# Designing a minibinder against an anti-sigma factor antagonist

The surface covered by this binder ran from a stretch of loops, bearing acidic side chains and an exposed tyrosine, across the serine-rich start of a helix, to a largely hydrophobic patch on another helix. It belonged to an anti-sigma factor antagonist from Thermoleophilia, and the sequence used may represent one domain of that protein.

Target sequence: MALNVSSERRGDVLVLALTGELDIYTVPSFRETVDRLAKDEPGIMLDLEAVSLIDSSGLGALVSLANQVGERDGQLGLLCPQQSLRRVFEITGLRRAFTFGTTFDELTAAMDRTREGTSNPA

Starting binder sequence: SYAEYLAFLFGILGTISYLIEEKEKNAGGDKEEKKLVEKFKKRFRKLDREFTKKLEKVELNEESYKKLVEEVKKTGLDKEIFDLYNEVSQ

Folding the sequences together gives this model.
Amino acid sequence: MALNVSSERRGDVLVLALTGELDIYTVPSFRETVDRLAKDEPGIMLDLEAVSLIDSSGLGALVSLANQVGERDGQLGLLCPQQSLRRVFEITGLRRAFTFGTTFDELTAAMDRTREGTSNPA
Amino acid sequence: SYAEYLAFLFGILGTISYLIEEKEKNAGGDKEEKKLVEKFKKRFRKLDREFTKKLEKVELNEESYKKLVEEVKKTGLDKEIFDLYNEVSQ
Repeated sequence: MALNVSSERRGDVLVLALTGELDIYTVPSFRETVDRLAKDEPGIMLDLEAVSLIDSSGLGALVSLANQVGERDGQLGLLCPQQSLRRVFEITGLRRAFTFGTTFDELTAAMDRTREGTSNPA
Repeated sequence: SYAEYLAFLFGILGTISYLIEEKEKNAGGDKEEKKLVEKFKKRFRKLDREFTKKLEKVELNEESYKKLVEEVKKTGLDKEIFDLYNEVSQ
């Protein structure tokens, strides 16, 4: 039920590492923490490796964050090595709403391609 | 399609959670409204966890989606989700 958020800057990207469950009880604190730590950041990476559950409330919070970041021409990437979580993104049709990677290096490369606007513009 | 119905149910759950969050923001100091919000959160969590755990395990093919939809309809899980949506929406 608890969610912990820690932050680390890596180059031009702020990495927010989440531990625990992102659900209807923890989403409000997640939103507040992200607003405090990352509201003006041009690049954000959410590390979901230690997340044991994201429910539909949590996914809604991630979509909202992606929209907010996109409105300011920023980038949001999701580090999601768990196949179980990726299945939820796939079935719900949200796989394409985010930039994903299963490792830090893969996600960094994917975010770099997206920032260039050349990875798959059309 | 069966995949679209599963995605639709997940979307309804997302809308329920948004509405509950809005009710919580608007409750102010009203103790009765806060108790109602907490009851909605508990029902939401039970339904959402049950549904999300099924999604985490389903194979990504049409036959598996069909079986899950049939299970959801047979157990009434989709009806419970719709009922909660209606109650939260007032």

All structures and outcomes here came from a structure prediction model, so real binding may differ.

The 90-residue helical binder made most of its contacts through its first two helices. Helix 1 reached the target's Ser56, Ser57, Ile91 and Thr92, while helix 2 stretched from the target's Tyr25 and acidic Glu21 and Asp23 to its Val88. The following loop and helix 3 met the target around Ile91. Each candidate was built on the best design so far and compared with it, and every mutation refers to a binder residue.

## Candidate 1: Tyr65Lys

Tyr65Lys left predicted binding unchanged. The helix 3 tyrosine had rested against the target's Ile91, and lysine did the same, presumably through the hydrocarbon part of its side chain. The starting design remained the best so far.

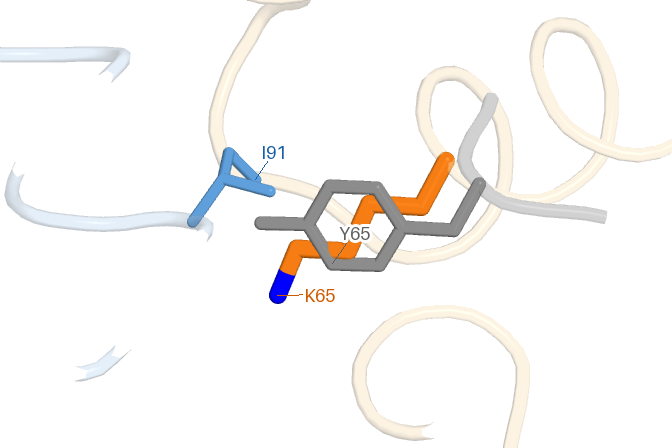
Tyr65Lys beside the target's Ile91, with the old side chain in gray, the new one in orange and target residues in blue. Here and below, any dashes link polar atoms that lie close in one sampled model; the description keeps to bonds found in a majority of the models.

## Candidate 2: Arg45His

Arg45His was predicted to be beneficial. On helix 2, arginine had formed salt bridges with the target's Glu21 and Asp23 and touched its Met1 and Tyr25. Histidine gave up the salt bridges and lay against the target's Asp23 and Tyr25.

Exposed salt bridges can be worth little, since water competes for the charges and a long side chain must be held still. A ring beside the target's tyrosine may have been the better fit. His45 was carried forward.

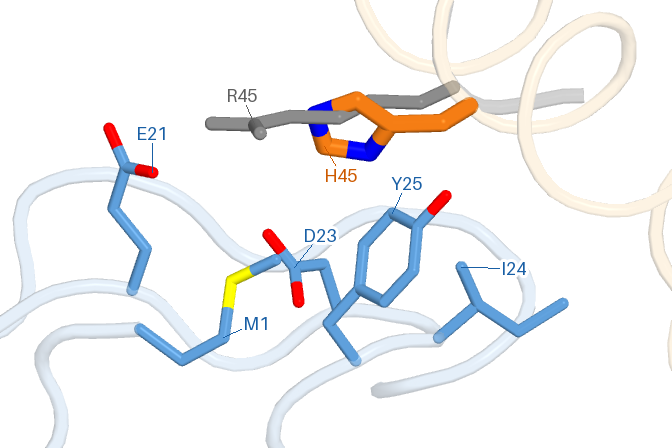
Arg45His with the target's Met1, Glu21, Asp23, Ile24 and Tyr25.

## Candidate 3: Glu56Met

With Glu56Met, predicted binding was improved. The glutamate, near the end of helix 2, had contacted the target's Ser84 and Val88 and made a backbone hydrogen bond to its Arg87. Methionine preserved all of this and also reached the target's Leu53. An uncharged side chain probably suited these partly hydrophobic surroundings better than a carboxylate, which is costly to pull out of water. Met56 joined the best design so far.

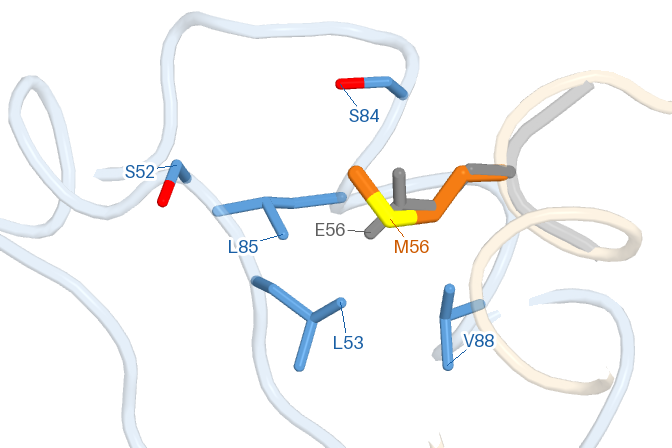
Glu56Met among the target's Ser52, Leu53, Ser84, Leu85 and Val88.

## Candidate 4: His45Tyr

His45Tyr was predicted to be neutral. Like histidine, tyrosine lay against the target's Asp23 and Tyr25, and it extended to Ile24 as well. The added contact brought no evident advantage, so His45 stayed.

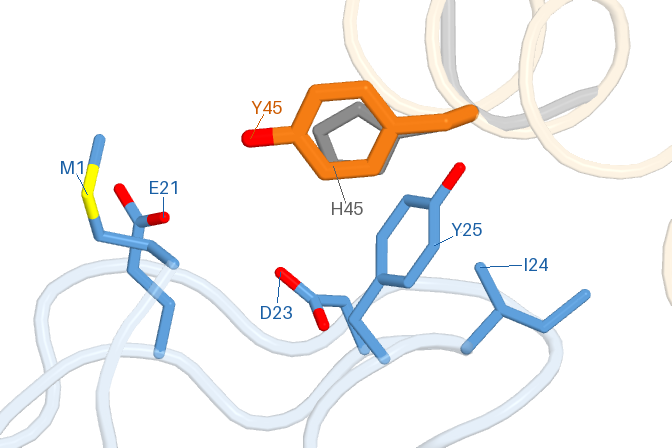
His45Tyr with the target's Met1, Glu21, Asp23, Ile24 and Tyr25.

## Candidate 5: His45Trp

His45Trp performed about as well in silico as the best design so far. Tryptophan kept histidine's contacts, added the target's Ile24 and hydrogen-bonded to its Asp23. With histidine, tyrosine and tryptophan faring alike, this position seemed to favor a ring without much regard for size. His45 was retained.

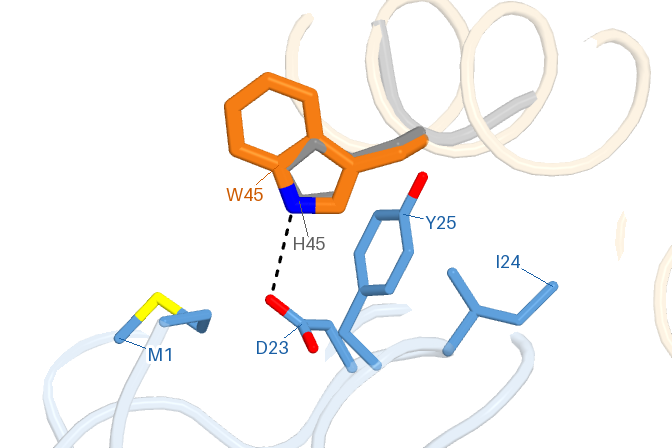
His45Trp beside the target's Met1, Asp23, Ile24 and Tyr25.

## Candidate 6: Lys42Tyr

Predicted binding was unchanged by Lys42Tyr. Both side chains only grazed the target's Tyr25 from helix 2, so the new ring found little to hold. The binder's Glu38 also lost its hydrogen bond to that target tyrosine, at no apparent cost. Lys42 stayed.

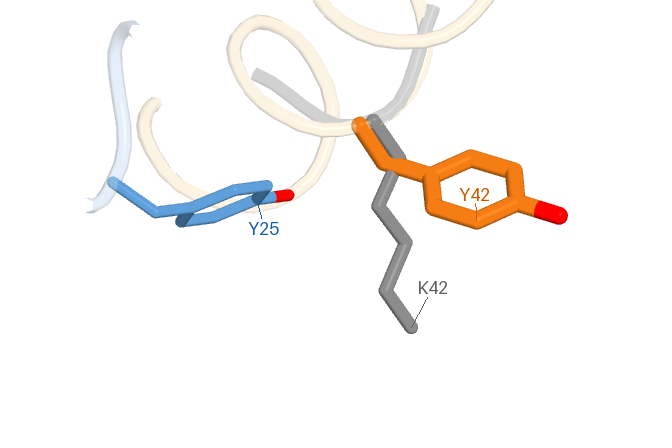
Lys42Tyr near the target's Tyr25.

## Candidate 7: Phe10Tyr

Phe10Tyr made no appreciable difference to predicted binding. From helix 1, phenylalanine had contacted the target's Asp55, Ser56, Leu59, Val88 and Thr92. Tyrosine kept all but Asp55 and formed hydrogen bonds to the target's backbone at Ile54 and Ser56. Meanwhile, the binder's Gly14 lost its backbone hydrogen bond to the target's Ser56. Gains and losses may have canceled, and the mutation was not kept.

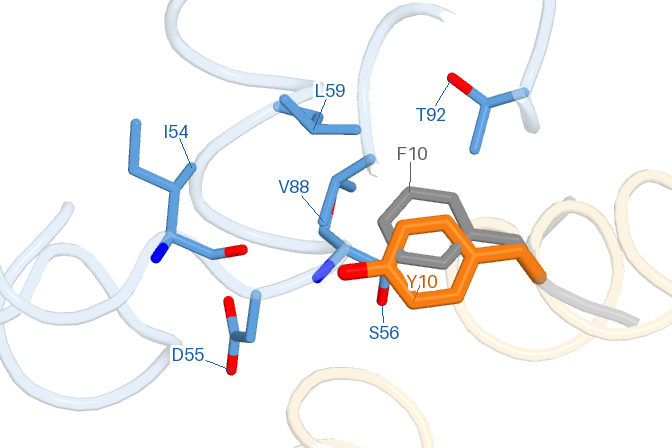
Phe10Tyr with the target's Ile54, Asp55, Ser56, Leu59, Val88 and Thr92.

## Candidate 8: Gly14Leu

Gly14Leu was expected to bind neither more strongly nor more weakly. Leucine, on helix 1, replaced glycine's backbone hydrogen bond to the target's Ser56 with packing against the same residue. The binder's Phe10 gained contact with the target's Leu94 but left Asp55 and Val88. The extra bulk apparently rearranged the interface without improving it, and Gly14 remained.

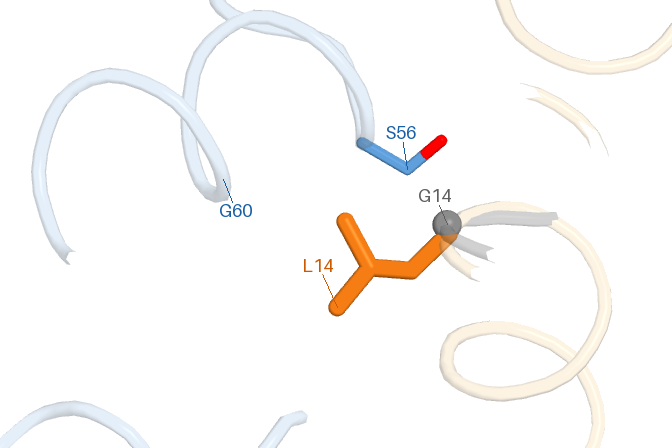
Gly14Leu beside the target's Ser56 and Gly60.

## Candidate 9: Ser1Met

The predicted effect of Ser1Met was neutral. Neither residue made lasting contact with the target from the binder's N-terminus, which likely left methionine's hydrophobic side chain with nothing to contribute. Ser1 was kept.

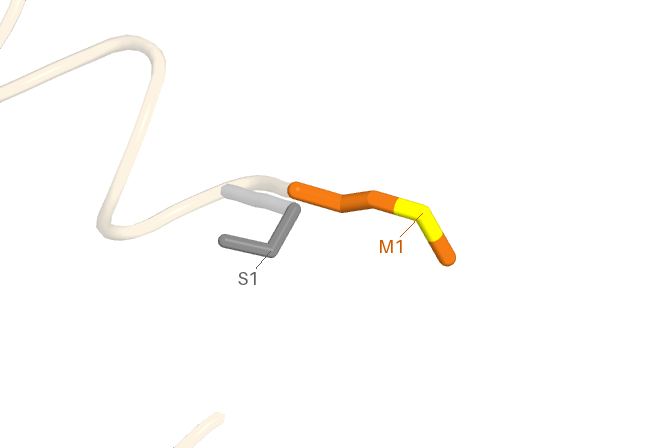
Ser1Met, with no target residue close enough to be drawn.

## Candidate 10: Phe44Tyr

Phe44Tyr matched the best design so far in silico. Either ring on helix 2 sat against the target's Ile24 and Ser57, and tyrosine added hydrogen bonds to the target's Ser56 and the backbone of Ser57. Elsewhere, the binder's Thr52 lost contact with the target's Asp55. New hydrogen bonds often just replace bonds to water, which may explain the even result. The mutation was set aside.

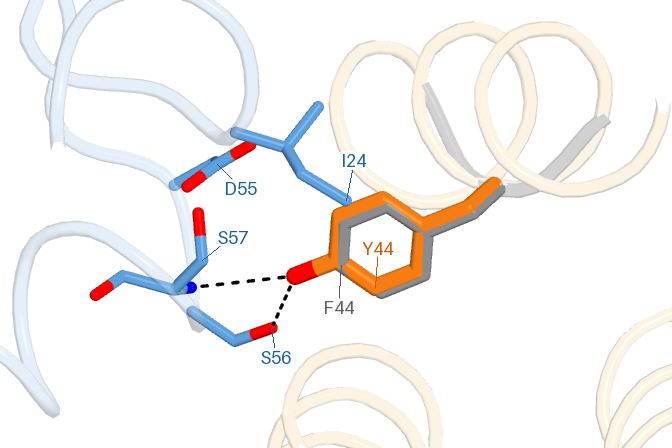
Phe44Tyr with the target's Ile24, Asp55, Ser56 and Ser57.

## Candidate 11: Arg49Gln, Lys57Glu and Val58Ile

Together, Arg49Gln, Lys57Glu and Val58Ile left predicted binding where it was. On helix 2, glutamine turned arginine's salt bridge with the target's Glu21 into a hydrogen bond and still touched the target's Leu53. The binder's residue 57 only brushed the target's Arg87, whichever charge it bore. In the loop, isoleucine reproduced valine's backbone hydrogen bond to the target's Arg87 and its packing against Ile91. The contacts were largely conserved, and none of these mutations was carried forward.

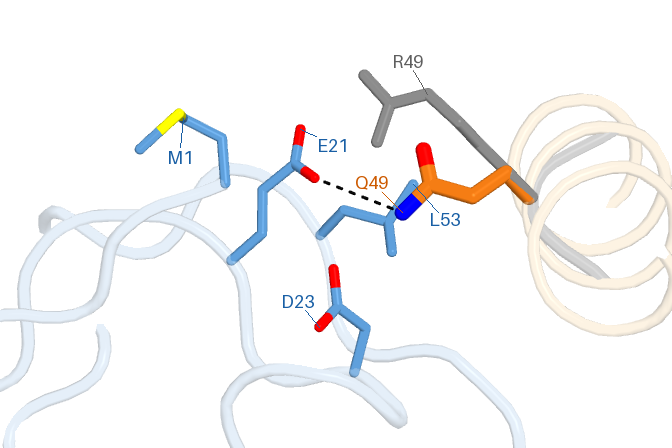
Arg49Gln with the target's Met1, Glu21, Asp23 and Leu53.

## Candidate 12: Phe10Asn, Phe44His and Lys57Ala

The candidate combining Phe10Asn, Phe44His and Lys57Ala outperformed the best design so far in silico. Of phenylalanine's broad footprint, Asn10 retained only the target's Thr92. His44 kept the target's Ile24 but lost Ser57, and Ala57, like the lysine, scarcely met the target's Arg87.

New hydrogen bonds appeared elsewhere: from the binder's Leu13 backbone to the target's Ser56, from its Ser17 to the target's Ser57, and from its Lys42 backbone to the target's Tyr25. Smaller side chains may have let the helices settle more favorably, although no single mutation could be credited. All three were carried forward.

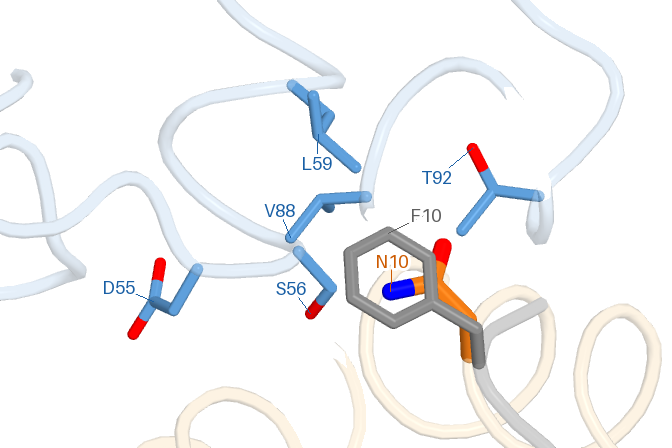
Phe10Asn with the target's Asp55, Ser56, Leu59, Val88 and Thr92.

## Candidate 13: Leu13Gln

Leu13Gln was predicted to have little effect. This helix 1 position bonded to the target's Ser56 through its backbone, which glutamine could do just as well. Contact with the target's Ile24 passed from the binder's His44 to its His45. Leu13 stayed.

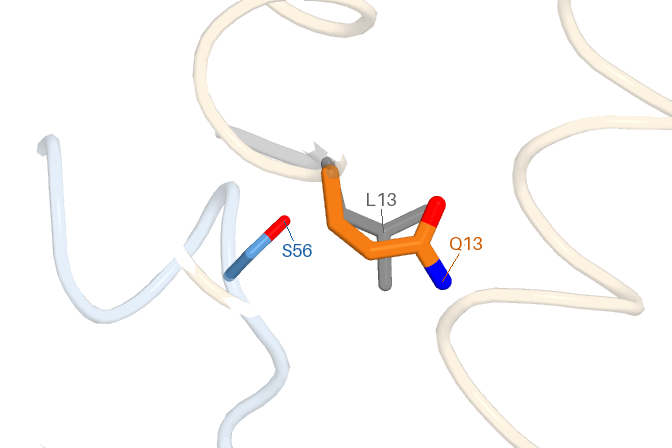
Leu13Gln beside the target's Ser56.

## Candidate 14: Ala3Gly

For Ala3Gly, predicted binding was again unchanged. Alanine, early in helix 1, had been at the very edge of contact with the target's Ile91, as was glycine. Removing the methyl group therefore seemed to cost little, and Ala3 was retained.

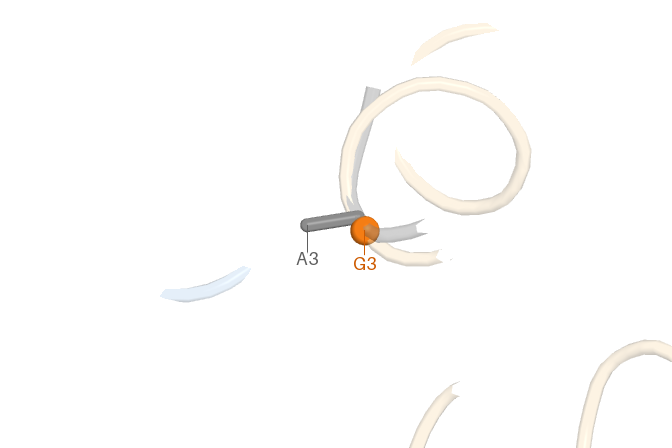
Ala3Gly, with no target residue near enough to be shown.

## Candidate 15: Met56Gln

Met56Gln came out neutral in the predictions. Glutamine kept the contacts with the target's Ser84 and Val88 and the backbone bond to Arg87. It exchanged methionine's packing against the target's Leu53 for a hydrogen bond to the backbone of Ser52. This suggested that the earlier gain over glutamate owed more to losing the charge than to hydrophobicity alone. Met56 remained.

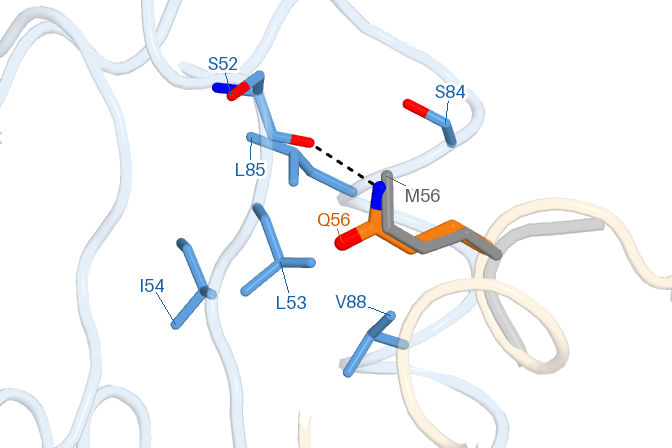
Met56Gln among the target's Ser52, Leu53, Ile54, Ser84, Leu85 and Val88.

## Candidate 16: Glu21Ile

Glu21Ile neither improved nor reduced predicted binding. The binder's glutamate on helix 1 had formed a salt bridge with the target's Arg31, whereas isoleucine merely grazed the target's Ile24. The binder's Ser17 also stopped packing against the target's Ser57. The salt bridge appeared dispensable, but with nothing gained, the glutamate stayed.

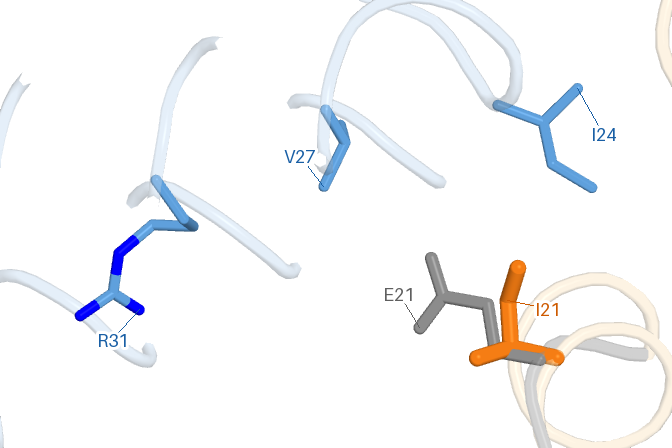
Glu21Ile with the target's Ile24, Val27 and Arg31.

## Candidate 17: Ala3Leu, Ser17Asp and Val58Arg

With Ala3Leu, Ser17Asp and Val58Arg together, the design was expected to be a weaker binder. Leu3 now pressed against the target's Ile91. Asp17 kept serine's packing and hydrogen bond with the target's Ser57 and added Ile24, which the binder's His45 also reached. Arg58 preserved valine's contacts with the target's Arg87 and Ile91.

However, the backbone hydrogen bonds from the binder's Leu13 to the target's Ser56 and from its Lys42 to the target's Tyr25 disappeared. Added bulk, an acid near the target's Ile24 or a positive charge near its Arg87 could each have contributed. The causes could not be separated, and none of the mutations was kept.

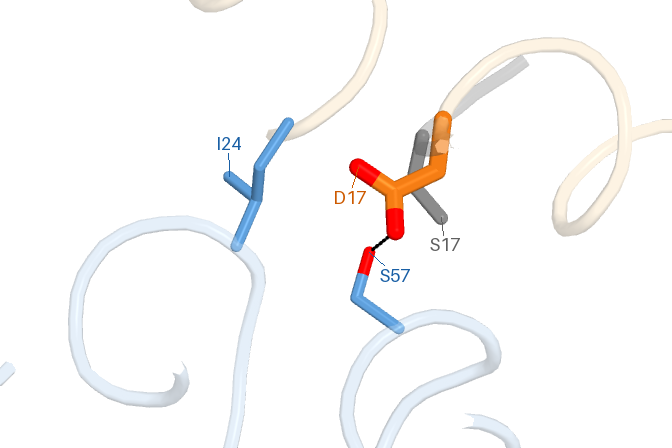
Ser17Asp beside the target's Ile24 and Ser57.

## The resulting design

Candidate 12 was the best overall, carrying Phe10Asn, Phe44His, Arg45His, Glu56Met and Lys57Ala. Its predicted binding was greatly improved over the starting design, and its interface was modelled with confidence.

Final binder sequence: SYAEYLAFLNGILGTISYLIEEKEKNAGGDKEEKKLVEKFKKRHHKLDREFTKKLMAVELNEESYKKLVEEVKKTGLDKEIFDLYNEVSQ

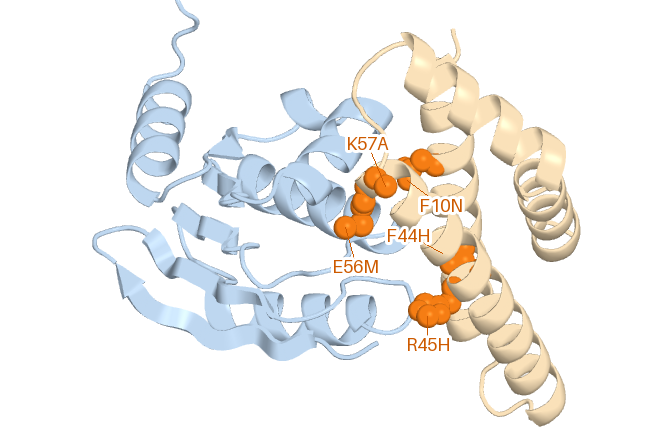
The final complex, with the target in pale blue, the binder in pale orange and side chains that differ from the start as orange spheres.

## What this target wants from a binder

The predictions favored a ring at binder position 45, against the target's Asp23 and Tyr25, and a long, uncharged side chain at binder position 56, beside the target's Ser84 and Val88. Histidine, tyrosine or tryptophan served at the first, and methionine or glutamine at the second. Asn10 and His44 were favored over phenylalanines, though only as a set with Ala57.

In the modelled interface, the binder's Leu6, Leu55, Val58, Leu60 and Tyr65 supplied nonpolar surface around the target's Ile91. The target's Ser56 and Ser57 took hydrogen bonds from the binder's backbone at positions 13 and 14 and from its polar Ser17 and Asp48. The binder's Ile20 and Lys41 helped cover the target's Ile24. Several of these positions were never varied, so their preferences remained untested.

The predictions argued against arginine at binder position 45, glutamate at 56, and the combination of Leu3, Asp17 and Arg58. They gave little reason to chase exposed salt bridges, enlarge peripheral side chains or add hydrogen bonds for their own sake.